# Fitting a nanobody to ribosomal protein uL14c

How does a binder cover a surface where greasy side chains sit among charged ones? That is the problem at this site on large ribosomal subunit protein uL14c, whose strands and loops place isoleucines and valines beside glutamates and arginines. Burying hydrocarbon is generally favorable, but taking water away from a charge is costly unless a partner replaces it.

Target sequence: MIQPQTHLNVADNSGARELMCIRILGASNRRYAYIGDIVVAVIKQAVPNTNLERSEVIRAVIVRTCKELKRSNGIIIQYDDNAAVVIDQEGNPKGTRIFCAIARELRQLNFTKIVSLAPEVL

Starting nanobody: AVQLQASGGGFVQPGGSLRLSCAASGFTISTYNMGWFRQAPGKEREFVSAIIWSVDLDYYADSVKGRFTISRDNSKNTVYLQMNSLRAEDTATYYCAAARRDYLGDPEKYDYWGQGTQVTVSS

Modelled complex:
């Protein structure tokens, strides 16, 4: 569901508000990004007077998706939006707070710093 | 002083090919976001292609994807645009540009501009 040209909400206070995915990092030729995937995106909206600007290219990790997520216990989770957290090249969040819920799977995928900043992990 | 010198334009028949060059001086292209824009008469300047150095990504406007290839030669401090399967709608002045930050698509964000080279596709 998340692919190049998909717009993403920003779930942090990094200064970006809206992104557009331009590439999915990792294995070549992937069509879709899922929870925990890192994407390259361009900022479509940003908060004034921050380090991040409209049209800037950044990396982000997917933390929510509208696509159904089936867990091993048979429960299906579906979020209200597609959202991402802006990260640096080392995978650390650029913001200091995360808004709203993020997927529990991020802990197993070694995004522990992001999980620690979230108010709710579902 | 920073300069970008675009060259390689000319007249070509539909279906033909051209290779544009953009030689840079006053800075090293390997640390800049290098891109190509074009402007047809009576139209606004539009994005064509860019190399985003921080993620090693070649990106193309939909109108040229599959036909144009951007590349660079760091030893010559030069960026190229290989244009294949040219069409009449590709007729424009082509500009190369450089940005110190990783920007994409917005000409207002680019710090340095070349003078442009004319490409005319006509039978």
């Amino acid at each position: 569901m998340i692919q190049p040209q998909t717009h993403l909400n920003v779930a942090d206070n990094s200064g970006a508000r809206e992104l557009m995915c331009i590439r999915i990092l990792g294995a070549s030729n992937r069509r879709y990004a899922y929870i925990g995937d890192i994407v390259v995106a361009v900022i479509k909206q940003a908060v004034p007077n921050t380090n991040l600007e409209r049209s800037e290219v950044i990396r982000a990790v997917i933390v929510r998706t509208c696509k159904e997520l089936k867990r091993s216990n048979g429960i299906i989770i579906q979020y209200d939006d597609n959202a991402a957290v802006v990260i640096d090249q080392e995978g650390n969040p650029k913001g200091t707070r995360i808004f709203c819920a993020i997927a529990r799977e991020l802990r197993q995928l070694n995004f522990t710093k992001i999980v620690s900043l979230a108010p709710e992990v579902l | 002083a920073v300069q970008l010198q675009a060259s390689g334009g000319g007249f070509v028949q539909p279906g033909g090919s051209l290779r544009l060059s953009c030689a840079a001086s006053g800075f090293t292209i390997s640390t800049y976001n290098m891109g190509w824009f074009r402007q047809a008469p009576g139209k606004e300047r539009e994005f064509v292609s860019a190399i985003i150095w921080s993620v090693d990504l070649d990106y193309y406007a939909d109108s040229v994807k599959g036909r144009f290839t951007i590349s660079r030669d760091n030893s010559k401090n030069t960026v190229y645009l290989q244009m294949n399967s040219l069409r009449a709608e590709d007729t424009a002045t082509y500009y190369c540009a450089a940005a110190r930050r990783d920007y994409l698509g917005d000409p207002e964000k680019y710090d340095y501009w070349g003078q442009g080279t004319q490409v005319t596709v006509s039978s």

All structures and binding effects here are computed estimates that experiments would have to confirm. Each step changes the incumbent, the best design so far. Residues are numbered sequentially along each chain, not by an antibody scheme.

## Step 1: Y59L

True or false: Y59L, in the binder's CDR2 loop, would boost affinity.

Result: False; predicted affinity drops sharply. Y59 rests against target I22, while the leucine variant has no reliable bound pose. Leucine may lack the reach and flat face of the ring. Y59 stays.

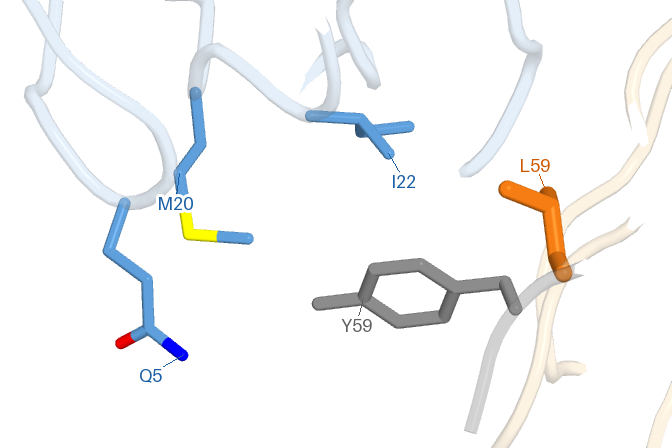
Y59L near target Q5, M20 and I22, with the old side chain gray, the new one orange and target residues blue. Throughout, dashed lines are the polar contacts of just the one model drawn; the text counts only contacts that most of the models share.

## Step 2: Y59R

Is Y59R an upgrade over the incumbent?

Result: No, it is a large predicted downgrade. With arginine replacing the ring beside target I22, the binder cannot be placed with confidence. Arginine has length, but its charge probably suits this nonpolar neighbor poorly.

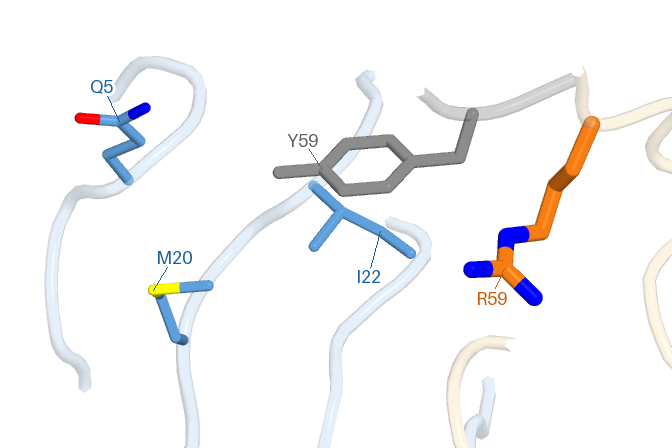
Y59R beside target Q5, M20 and I22.

## Step 3: R101T

Claim: the CDR3 variant R101T and the incumbent bind about equally. True or false?

Result: False; the variant is predicted to bind far worse. Binder R101 forms salt bridges with target E53 and E56 and a hydrogen bond to the N51 backbone. The variant's pose is uncertain, but short, neutral threonine is unlikely to replace these links.

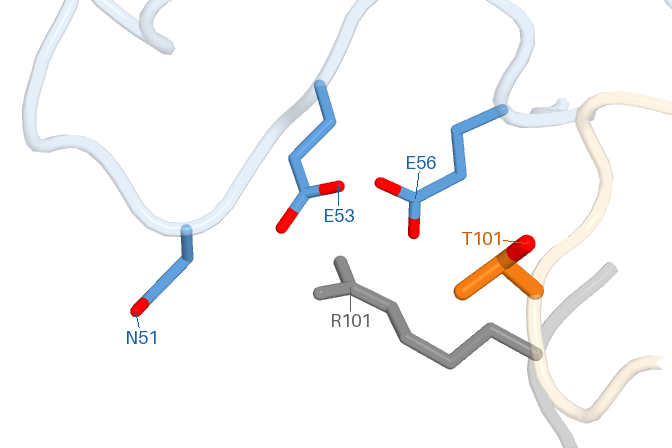
R101T laid onto the earlier design's pose, with target N51, E53 and E56.

## Step 4: L104A

Gain, loss or no change from L104A in CDR3?

Result: A predicted loss. Binder L104 leans on target I22 and pairs its backbone with that of target S55. Alanine could still make that hydrogen bond, yet no dependable pose emerges, suggesting that leucine's nonpolar bulk helps seat the loop.

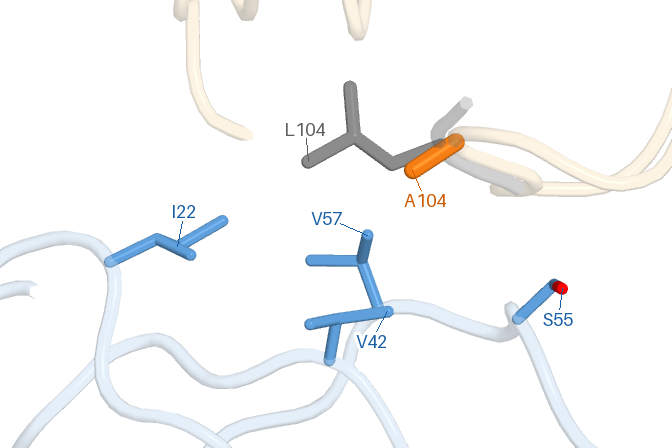
L104A among target I22, V42, S55 and V57.

## Step 5: L57Y

Could you check whether L57Y, in CDR2, gives the target a stronger partner?

Result: No, a weaker one is predicted. Binder L57 lies against target I22 and R23. Tyrosine leaves the binding mode unresolved, perhaps because its larger, rigid ring fits awkwardly there. The starting design remains the incumbent.

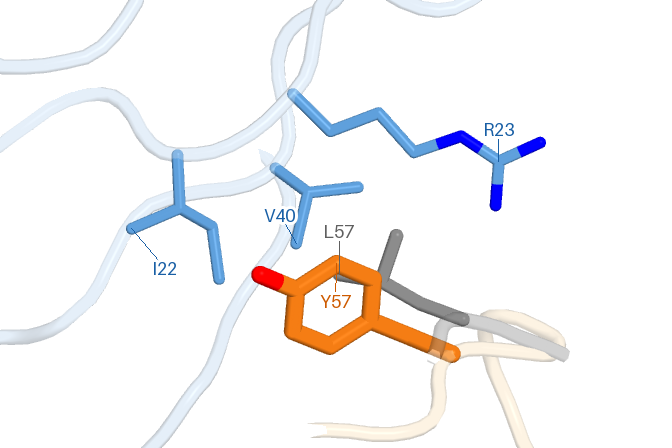
L57Y beside target I22, R23 and V40.

## Step 6: R101K and Y103I

True or false: R101K and Y103I together, both in CDR3, would boost affinity.

Result: True, predicted affinity goes up. Lysine keeps the salt bridge to target E53, though this model lacks arginine's links to N51 and E56. Isoleucine stays against target S55 but gives up tyrosine's hydrogen bond to E53 and its contact with E56. Elsewhere, binder K109 gains a hydrogen bond to the backbone of target R54.

These contacts do not readily explain the gain, and neither change can be credited alone. Both carry forward.

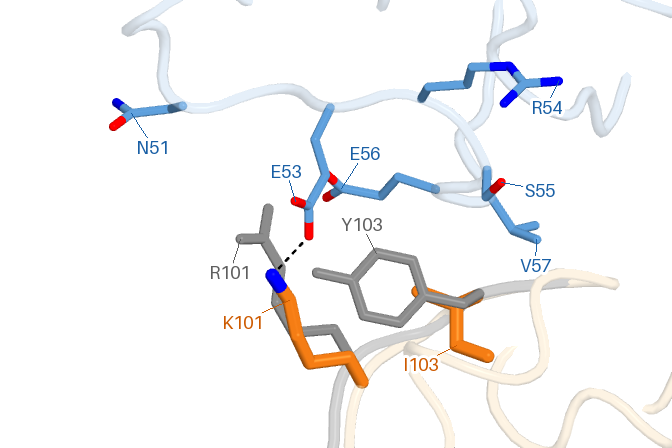
R101K and Y103I with target N51, E53, R54, S55 and E56.

## Step 7: L57E

Is L57E an upgrade over the new incumbent?

Result: No, the computed downgrade is severe. Leucine's contact with target I22 and R23 gives way to an uncertain pose. Glutamate might seem a natural partner for R23, but the cost of burying its charge beside I22 may outweigh any attraction.

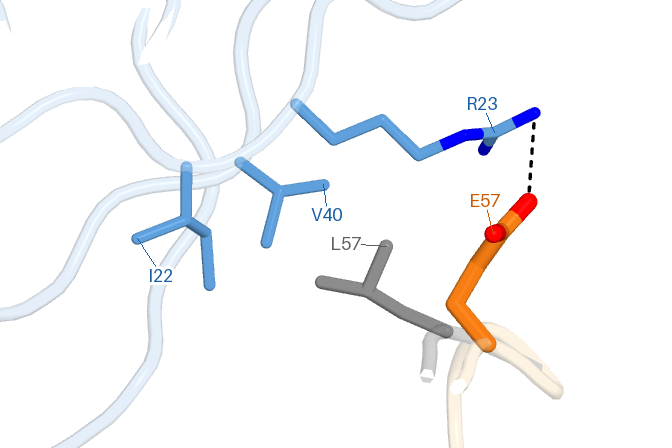
L57E near target I22, R23 and V40.

## Step 8: L57Q

Claim: the L57Q variant and the incumbent bind about equally. True or false?

Result: False; modelled binding is much worse. Glutamine yields no convincing arrangement where leucine meets target I22 and R23. Since it is neutral, losing leucine's nonpolar surface appears harmful even without an added charge.

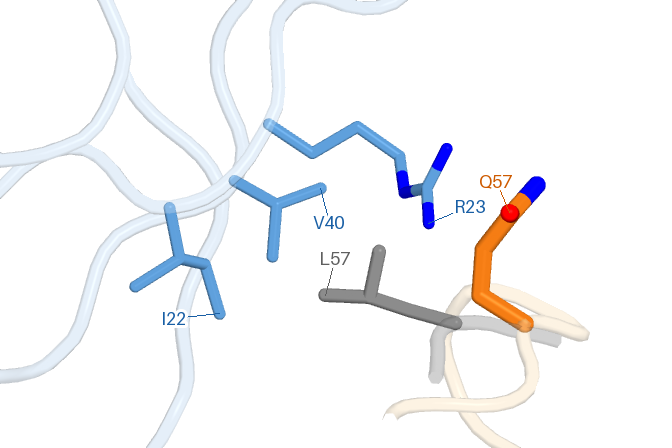
L57Q alongside target I22, R23 and V40.

## Step 9: I52F

Gain, loss or no change from I52F in CDR2?

Result: A predicted gain. Both side chains touch target V57, but with phenylalanine, binder V55 also meets target V57 and I58 and forms a backbone hydrogen bond to R59. The larger ring may position the loop so that its neighbors fit better. F52 joins the incumbent.

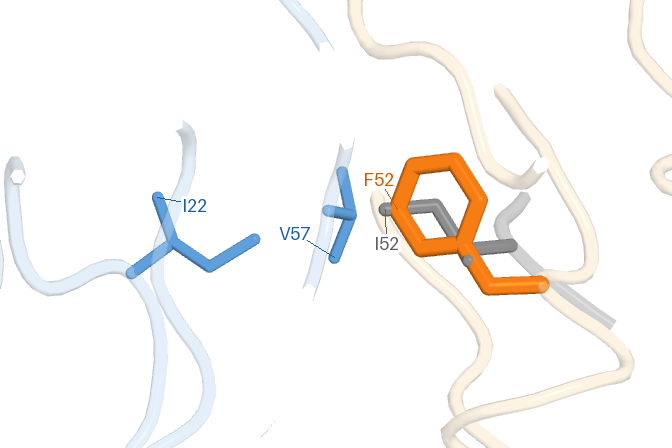
I52F with target I22 and V57.

## Step 10: L57K

Does L57K give the target a stronger partner than the incumbent?

Result: No, a far weaker one is expected. Binder L57 now sits against target R23 and V40, and the lysine variant finds no trustworthy pose. A positive charge is probably unwelcome beside both an arginine and a nonpolar valine.

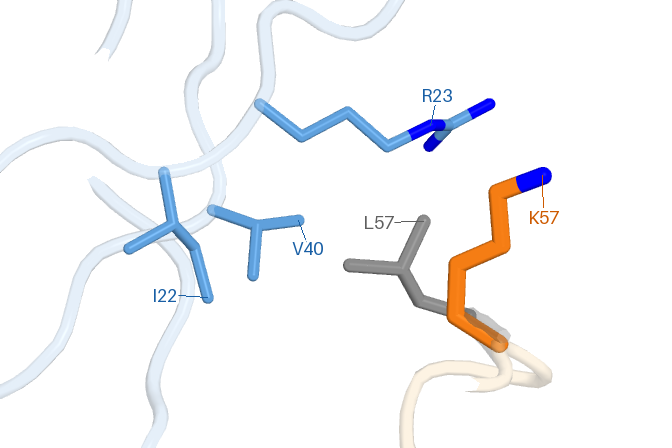
L57K next to target I22, R23 and V40.

## Step 11: F52L

True or false: F52L would boost affinity.

Result: False; computed affinity falls steeply. Leucine still touches target V57, but binder V55 loses its contact with target I58 and its hydrogen bond to R59, while binder L57 shifts from target V40 to I22. This supports the idea that the ring organizes CDR2 in a way that neither leucine nor isoleucine does. F52 stays.

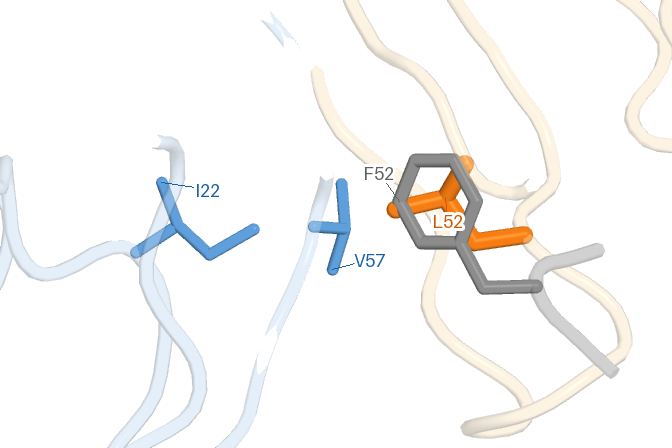
F52L with target I22 and V57.

## Step 12: N33T

Is N33T, in CDR1, an upgrade over the incumbent?

Result: Yes, it is a predicted upgrade. Neither asparagine nor threonine makes lasting contact with the target, but binder D102 now nestles against target V57. The effect may be indirect, through the positioning of CDR3, though the contacts do not establish how. T33 is kept.

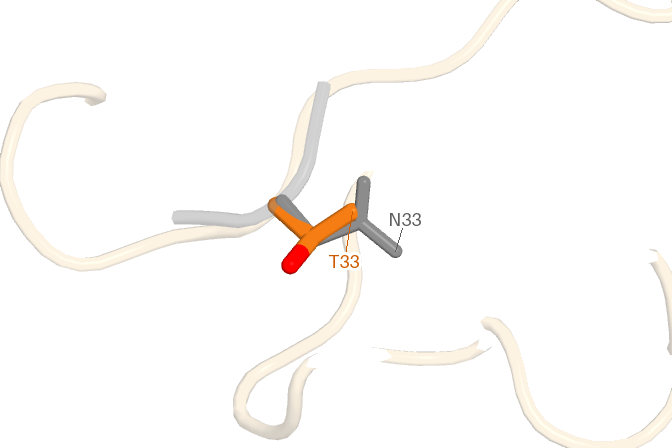
N33T, with no target residue close enough to be drawn.

## Step 13: D56K and K101T

Claim: a variant with D56K in CDR2 and K101T in CDR3 binds about as well as the incumbent. True or false?

Result: False; it is predicted to bind worse. In this incumbent, K101 bridges to target E53 and E56 and hydrogen-bonds to the N51 backbone, whereas threonine holds on to nothing. Binder D56 has no persistent target contact, and K56 only grazes target R59 and Q89. Losing the salt bridges is a plausible cause, echoing step 3, but the two changes are not separated here.

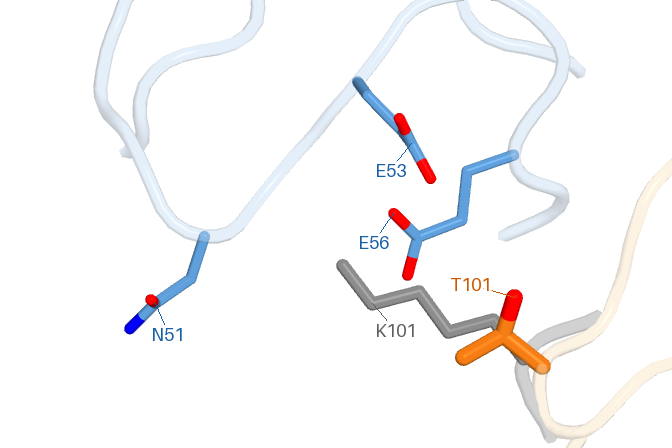
K101T near target N51, E53 and E56.

## Step 14: I103D

Gain, loss or no change from I103D?

Result: A large predicted loss. Binder I103 lies across target S55 and E56, while aspartate leaves the pose in doubt. It removes nonpolar surface and is probably repelled by target E53 and E56.

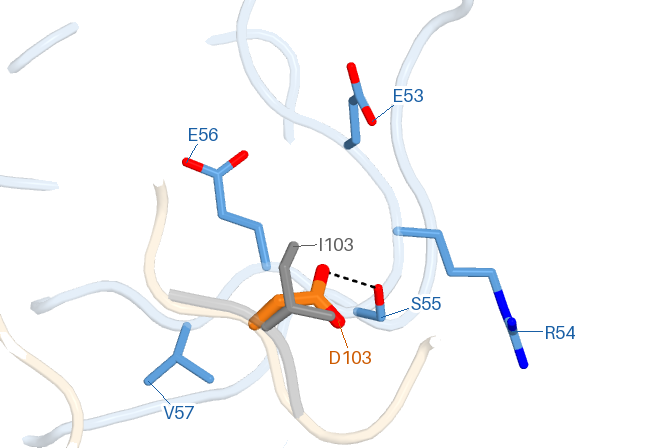
I103D beside target E53, R54, S55, E56 and V57.

## Step 15: L57I and D102S

Could you check whether L57I in CDR2, with D102S in CDR3, makes a stronger partner?

Result: No, the modelled partner is weaker. Isoleucine keeps leucine's contacts with target R23 and V40. Serine preserves the backbone pairing with target V57 but loses aspartate's packing against it. That loss, isoleucine's different branching, or both could be responsible. Neither change is kept.

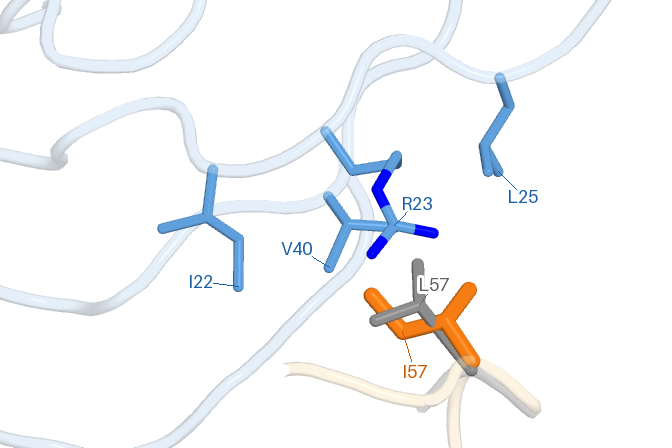
L57I among target I22, R23, L25 and V40.

## Which design comes out ahead?

The best design carries N33T, I52F, R101K and Y103I. It is predicted to bind far better than the start, and its interface is modelled with confidence.

Final nanobody: AVQLQASGGGFVQPGGSLRLSCAASGFTISTYTMGWFRQAPGKEREFVSAIFWSVDLDYYADSVKGRFTISRDNSKNTVYLQMNSLRAEDTATYYCAAARKDILGDPEKYDYWGQGTQVTVSS

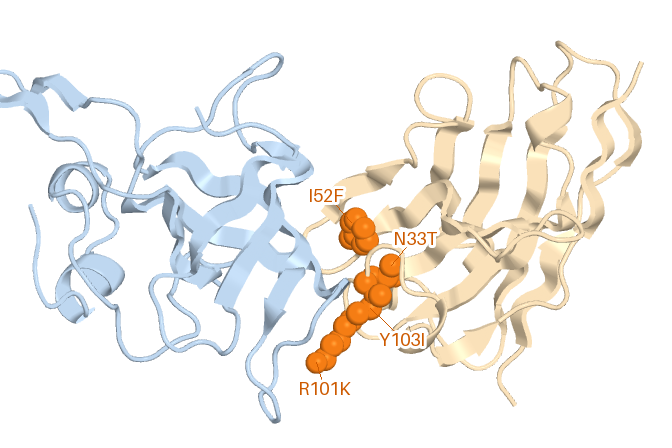
The final complex, with the target pale blue, the binder pale orange and side chains that differ from the start as orange spheres.

## What does this target want from a binder?

The predictions favor nonpolar cover for the target's strands. In CDR2, that means aromatic F52 on target V57, aromatic Y59 on I22, and L57 against R23 and V40, with binder V55 reaching target V40, V57, I58 and R59. In CDR3, it means a leucine at 104 over target I22 and V42, while the backbones of binder D102 and L104 pair with target V57 and S55.

Near target E53 and E56, they favor a long, positive side chain at binder position 101, accompanied by K109 and an uncharged residue such as isoleucine at 103. Threonine is preferred to asparagine at binder position 33, despite making no steady contact.

The predictions argue against charged, polar or bulky aromatic replacements for binder L57, giving up the rings at 52 and 59, shortening 101 or 104, and placing an acid at 103.